Researcher: The target is a WYL domain-containing protein from Pirellulaceae: MNRIKSSQQASSRSHAISRVRQQVSKAMRDPDRWVIRITYRDADGVVTDRRVSPTRWKNDYLFRALCTGRGDHRQFDIRRIESIKLDNAADVLMHEGVIKK

The starting binder is a nanobody: QVKLEESGGGLVQAGGSLRLSCAASERAIRFFAVAWFRQAPGAEREFVAVILGMRSRPYYADSVKGRFTISRDNAKVTVYLQMNNLKREDTAVYFCAVVDLFGASPNLLDNAYWGQGTQVTVSS

Backbone model:
Amino acid sequence: MNRIKSSQQASSRSHAISRVRQQVSKAMRDPDRWVIRITYRDADGVVTDRRVSPTRWKNDYLFRALCTGRGDHRQFDIRRIESIKLDNAADVLMHEGVIKK
Amino acid sequence: QVKLEESGGGLVQAGGSLRLSCAASERAIRFFAVAWFRQAPGAEREFVAVILGMRSRPYYADSVKGRFTISRDNAKVTVYLQMNNLKREDTAVYFCAVVDLFGASPNLLDNAYWGQGTQVTVSS
Repeated sequence: MNRIKSSQQASSRSHAISRVRQQVSKAMRDPDRWVIRITYRDADGVVTDRRVSPTRWKNDYLFRALCTGRGDHRQFDIRRIESIKLDNAADVLMHEGVIKK
Repeated sequence: QVKLEESGGGLVQAGGSLRLSCAASERAIRFFAVAWFRQAPGAEREFVAVILGMRSRPYYADSVKGRFTISRDNAKVTVYLQMNNLKREDTAVYFCAVVDLFGASPNLLDNAYWGQGTQVTVSS
């Protein structure tokens, strides 16, 4: 029972990590079209929600991304990403540009 | 922080042209999205055009495609909106916005710095 559960959980986590890696890479290949919006859990368990622009991989798990308008880079571990969405910034601006009250 | 100066508005006949300018401070405009929005009296503010990223990729609202061109002059940290073949429906106050794509709010326009606007009036 425990080995079967552990194997199923490992396979599910491996697919999730592979999906995150693919989306990070897609944004990295076309940074003028794509940014990623991620929820990220740090080592202390604090979750943040931010948009970042991936620039390069350091290894299979670690990537660097632009995270401020001043050009600051930070490192992220795809294993600590809890959710990811590719945003086309132009599409977001076009939809958000219509203000409803 | 970011200071914006808009210019180039005015009165023009239908079919005419104007060029709007949005001059920003020396701050890192190349890592921001720079957009033009417009608002006619009694209407909601609407998107016109945006220039994104380090490669300055432009995007346009359908209503202005083929007539308007957004561009950036890296030497002056200035973004332009060239408006050709102007129509009466283009009459509006035009606002430049510098949008911090990496700002704290998930709503991108909450992360924006806005100009005061420049009036464009297209007459018959």

Where do they meet?

Modeller: Every structure and outcome here is computed, and no affinity is measured. Numbering runs sequentially along each chain, without an antibody scheme. The binder's CDR3 lies across target strand residues Arg51 to Ser53 and a helical stretch from Ala89 to Glu96. CDR1 touches the target between Leu66 and Gly71, CDR2 reaches target Asp32 and the helix, and the framework meets target Met94 and Gly97.

Researcher: Would V99A, in CDR3, count as affinity-maturing?

Modeller: No, it is predicted to erode affinity. Binder Val99 rests against target Leu93, and with alanine there is no reliable pose. The shorter side chain probably leaves a gap in that hydrophobic contact.

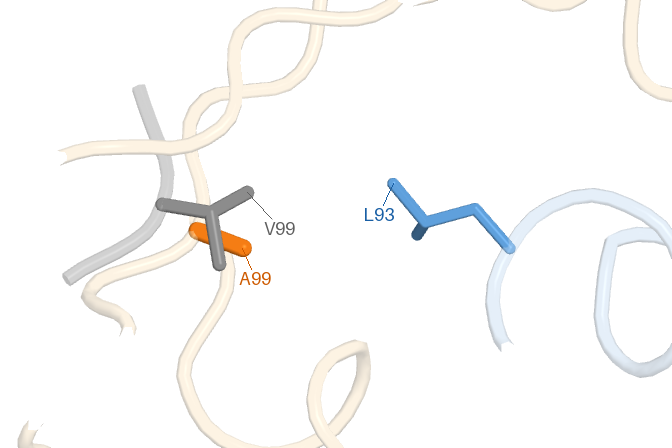
V99A beside target Leu93, with the old side chain gray, the new one orange and target residues blue. Here and below, any dashes link polar atoms that lie close in one sampled model; the description keeps to bonds found in a majority of the models.

Researcher: Does S56L, in CDR2, give the target a stronger partner than the parent?

Modeller: No, a weaker one in the predictions. Serine and leucine both only graze target Asp32, so the added bulk finds nothing to pack against. Elsewhere, the binder's framework trades target Met94 and Gly97 for Val98 and Ile99, and binder Val50 loses target Ala90. A greasy side chain may be unwelcome beside the aspartate.

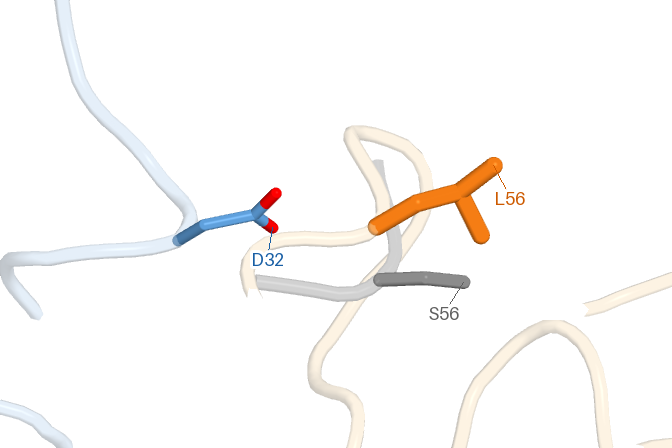
S56L near target Asp32.

Researcher: For L108G, in CDR3, which way does binding move?

Modeller: Downward: predicted binding deteriorates. Binder Leu108 nestles against target Arg51, Val92 and Leu93, with a backbone hydrogen bond to Glu96. Glycine holds none of these steadily. Binder Leu101 gains a backbone bond to target Arg51, but that apparently cannot replace the lost packing.

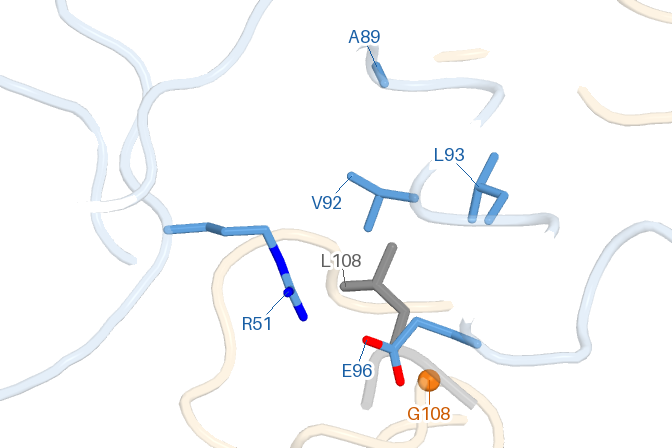
L108G with target Arg51, Ala89, Val92, Leu93 and Glu96.

Researcher: Does D100L, also in CDR3, do anything to binding?

Modeller: Yes, it sharply weakens predicted binding. Binder Asp100 only brushes target Gly69, yet the leucine variant has no dependable pose. So faint a contact doesn't explain the loss, though the aspartate may help shape CDR3.

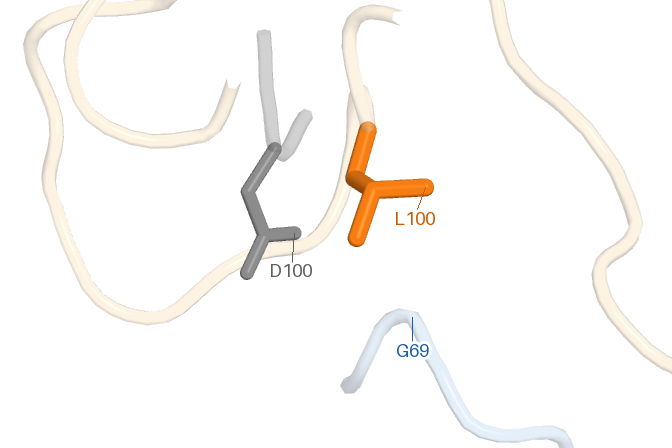
D100L near target Gly69.

Researcher: Does binding rise after F31H, in CDR1?

Modeller: No, it is predicted to stay about flat. Binder Phe31 lies against target Leu66, Gly69, Arg70 and Gly71, and histidine keeps all but Arg70. A smaller, more polar ring seems adequate against this loop. The parent keeps phenylalanine.

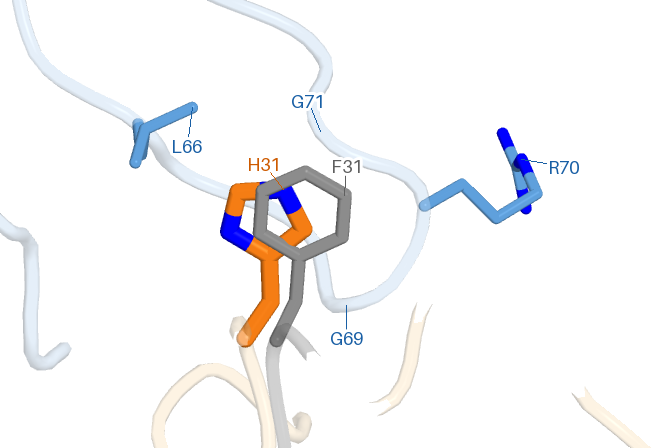
F31H with target Leu66, Gly69, Arg70 and Gly71.

Researcher: Would S105R, in CDR3, mature affinity?

Modeller: No, computed affinity stays roughly level. Binder Ser105 hardly reaches target Arg51. In the variant, both Arg105 and binder Gly103 make backbone hydrogen bonds to it. Extra bonds need not bring a net gain, and the mutation is not kept.

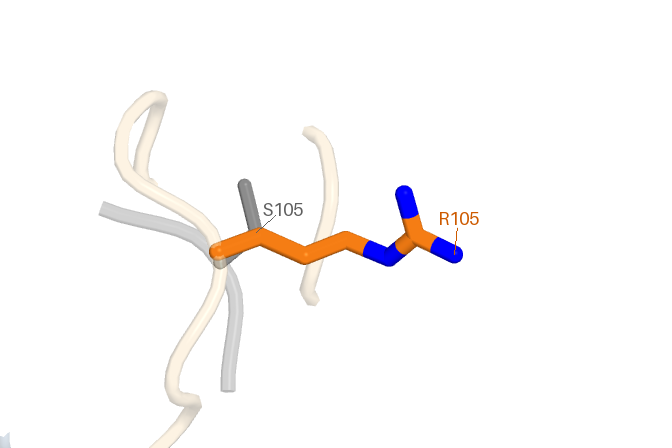
S105R, with no target residue close enough to be drawn.

Researcher: Is L108E a stronger partner than the parent?

Modeller: No, a far weaker one by prediction, with no trustworthy pose. Glutamate would bring a charge to where binder Leu108 meets target Val92 and Leu93, close to the like-charged Glu96. Since it fares worse than glycine, I infer that the charge adds a penalty beyond losing the leucine.

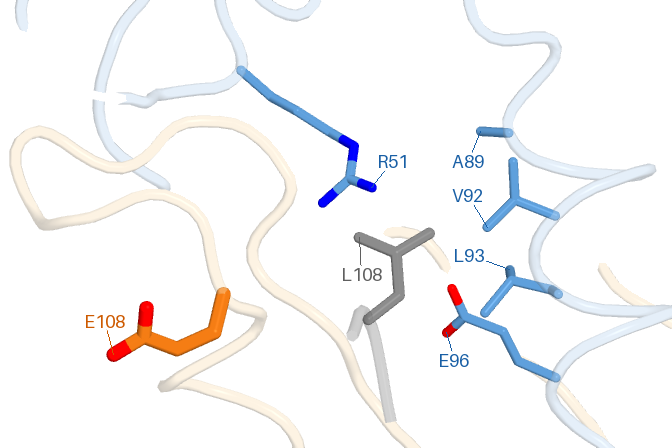
L108E laid onto the parent's pose, with target Arg51, Ala89, Val92, Leu93 and Glu96.

Researcher: In which direction does L109Y, next door, take binding?

Modeller: Neither, as modelled. Binder Leu109 touches target Glu96 and makes a backbone hydrogen bond to it. Tyrosine lies against target Leu93, Gly97 and Ile99 instead, and binder Leu108 also loses its bond to Glu96. New packing seems to offset the lost bonds, and leucine stays.

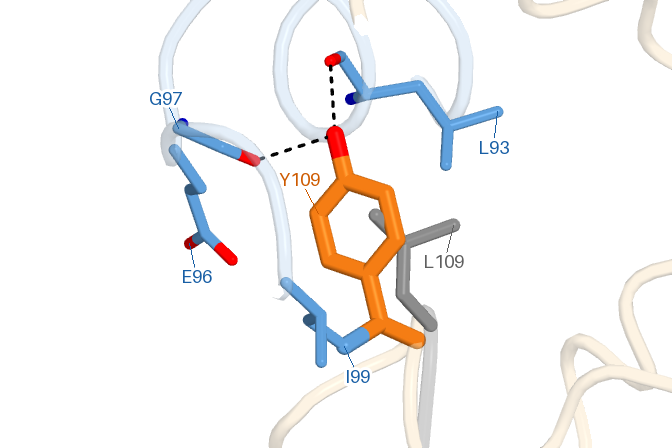
L109Y with target Leu93, Glu96, Gly97 and Ile99.

Researcher: Does L52Y, in CDR2, change binding at all?

Modeller: Not really, it is predicted to be neutral. Binder Leu52 covers target Ala89 and Ala90. Tyrosine keeps Ala89, gives up Ala90 and extends to target Asp32 and Arg33. That looks like an even exchange, so the parent is still the starting sequence.

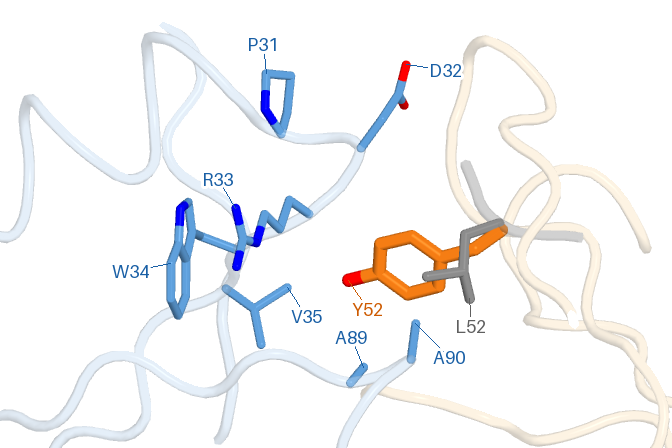
L52Y with target residues Pro31 to Val35, Ala89 and Ala90.

Researcher: Does binding go up with F102W, in CDR3?

Modeller: No, predicted binding falls. Binder Phe102 sits between target Arg51, Val52 and Ser53 and the stretch of Leu66, Cys67 and Thr68. With tryptophan, no convincing pose emerges. The larger ring system is probably too much for a closely fitted site.

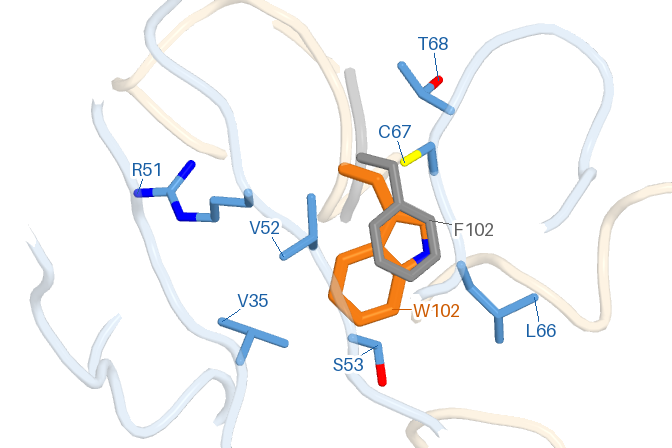
F102W with target Val35, Arg51 to Ser53 and Leu66 to Thr68.

Researcher: Is G53A, in CDR2, an affinity-maturing mutation?

Modeller: No, it erodes computed affinity. Binder Gly53 is only just in touch with target Asp32, and the alanine variant has no well-defined pose. The contacts offer no explanation, but the loop may need a backbone shape that glycine adopts more easily.

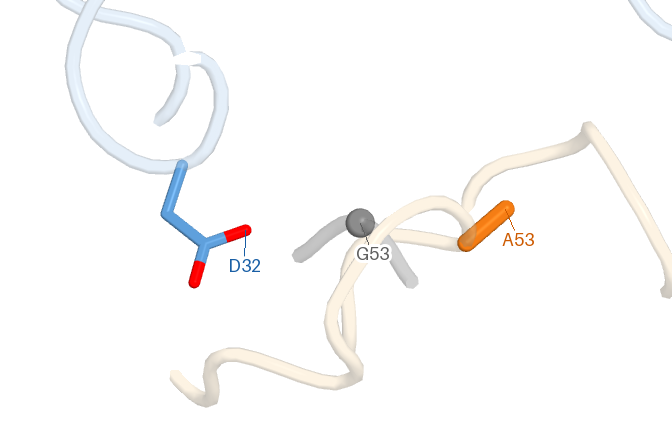
G53A near target Asp32.

Researcher: Does G103A, in CDR3, make a stronger partner?

Modeller: Yes, a stronger one in the predictions, and it becomes the parent. Binder Gly103 has no lasting target contact, and alanine merely grazes target Arg51, but the pose shifts. Binder Phe32 gains target Ser53, and framework Phe37 and Phe47 gain target Val98, while binder Phe31 leaves target Leu66, Gly69 and Gly71. The benefit is probably indirect, perhaps from a stiffer CDR3 that seats the nanobody differently.

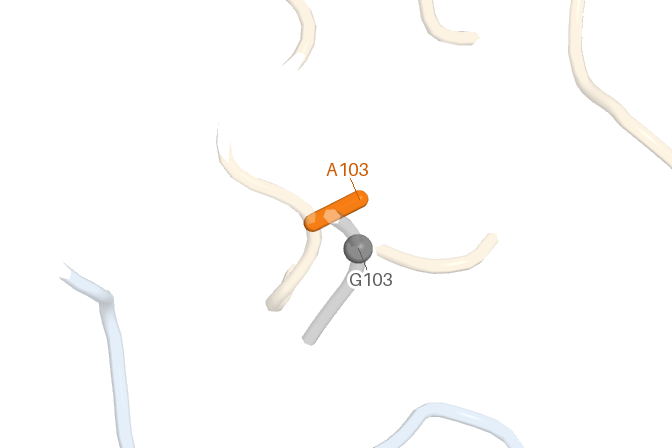
G103A, with no target residue near enough to appear.

Researcher: On that parent, which way does L101F, in CDR3, move binding?

Modeller: Downward, according to the predictions. Binder Leu101 now packs against target Val35 and Leu93, with a backbone hydrogen bond to Arg51. Phenylalanine adds target Ala89 and Val92 but drops that bond, and binder Phe47 loses target Lys100. The ring may gain its contacts by pushing the backbone out of place.

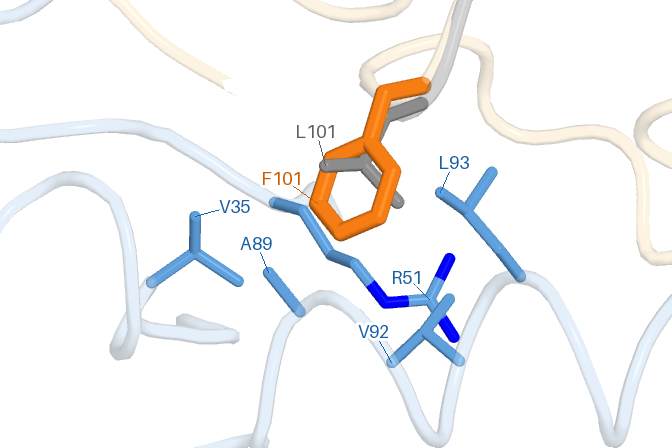
L101F with target Val35, Arg51, Ala89, Val92 and Leu93.

Researcher: Does S56G have any effect on binding?

Modeller: Yes, it strengthens predicted binding and joins G103A in the parent. In the shifted pose, binder Ser56 has a backbone hydrogen bond to target Asp32, which glycine retains. Elsewhere, binder Val2 gains target Arg70 and binder Phe102 loses target Gly69. The bond needs no side chain, and removing one may let CDR2 settle more comfortably.

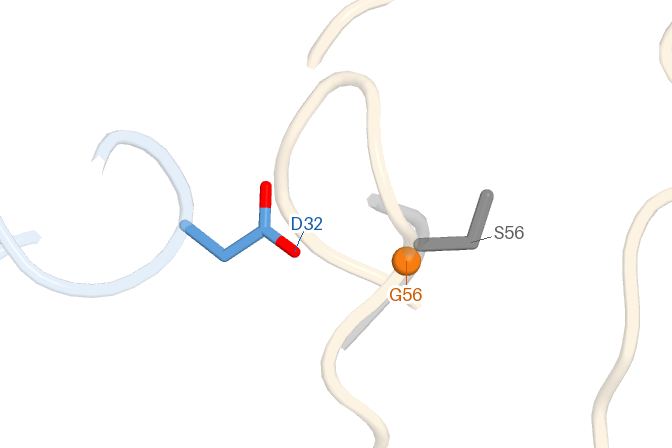
S56G beside target Asp32.

Researcher: Does binding rise after F102Y?

Modeller: No, predicted binding falls steeply. Like binder Phe102, tyrosine touches target Arg51, Val52 and Ser53, but it exchanges Leu66, Cys67 and Thr68 for Val35. Binder Val2 and Ile29 also lose target Arg70. Taken with the tryptophan variant, this suggests a site with little room beyond a phenyl ring, even for a hydroxyl.

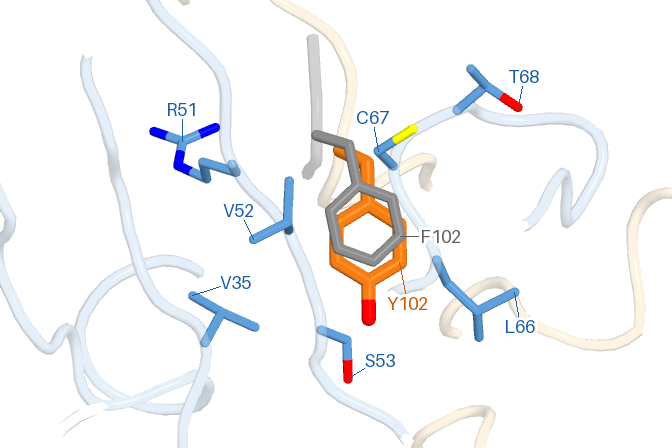
F102Y with target Val35, Arg51 to Ser53 and Leu66 to Thr68.

Researcher: Would G56F count as affinity maturation?

Modeller: No, it badly erodes predicted affinity. The backbone bond from binder position 56 to target Asp32 survives, but the ring adds no packing, and binder Val2, Ile29 and Phe31 all lose target Arg70. Together with the leucine and glycine variants, this suggests that bulk here disturbs how the whole nanobody sits.

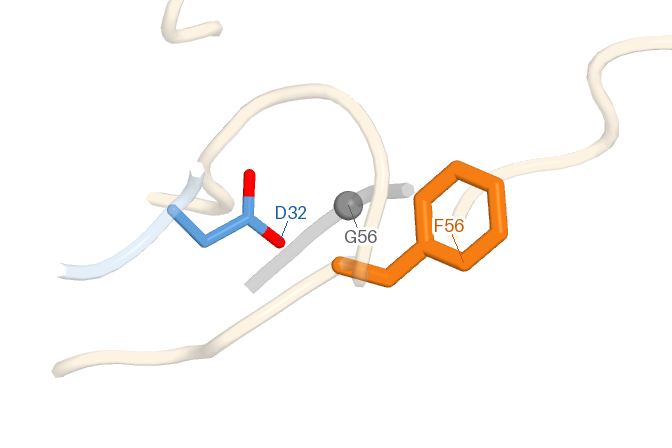
G56F beside target Asp32.

Researcher: Does V99I give the target a stronger partner than the parent?

Modeller: Yes, a stronger one as modelled, and it is kept. In this pose binder Val99 rests on target Val98. Isoleucine preserves that contact, and binder Leu108 now reaches the same valine. The extra carbon plausibly fills out a hydrophobic cluster, consistent with alanine doing poorly here in the earlier pose.

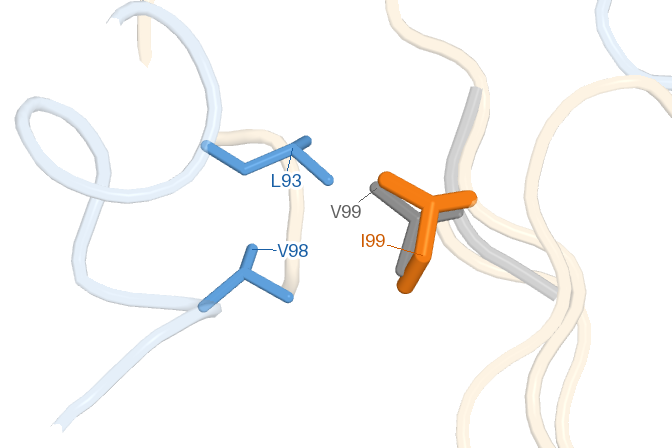
V99I with target Leu93 and Val98.

Researcher: Which design comes out best overall?

Modeller: S56G+V99I+G103A, which is predicted to bind far better than the start and has a confidently modelled interface: QVKLEESGGGLVQAGGSLRLSCAASERAIRFFAVAWFRQAPGAEREFVAVILGMRGRPYYADSVKGRFTISRDNAKVTVYLQMNNLKREDTAVYFCAVIDLFAASPNLLDNAYWGQGTQVTVSS

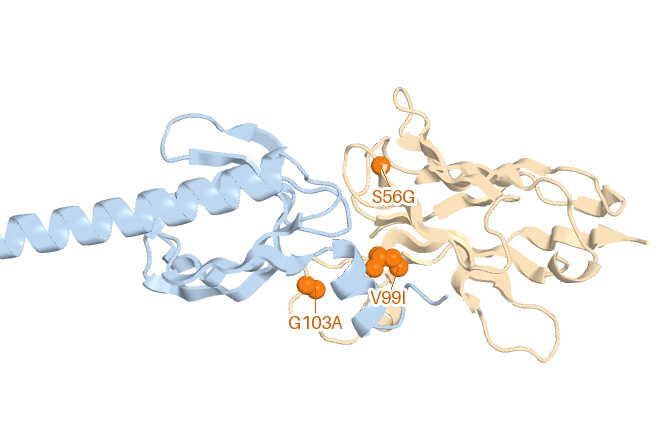
The whole final complex, with the target pale blue, the binder pale orange and side chains that differ from the start as orange spheres.

Researcher: What does this target want from a binder?

Modeller: The predictions favor a closely fitted, largely hydrophobic CDR3. Binder Phe102 belongs between target Arg51 to Ser53 and Leu66 to Thr68. Binder Leu101 covers target Val35 and Leu93 while its backbone bonds to Arg51. Binder Ile99, Leu108 and Leu109 gather around target Val98 with framework Phe37 and Phe47. Binder Asp100, which in the final pose hydrogen-bonds to the backbone of target Gly69, is worth keeping, and alanine is preferred to glycine at binder position 103.

In CDR2, the predictions favor backbone hydrogen bonds from binder residues 54 to 56 to target Asp32, with glycine at 53 and 56. Binder positions 31, 52, 105 and 109 each tolerate the substitution tried in the starting pose, without gain. The changes they disfavor are larger rings at binder position 102, phenylalanine at 101, bulk at 56, leucine at 100, a smaller side chain at 99 or 108, and especially a negative charge at 108.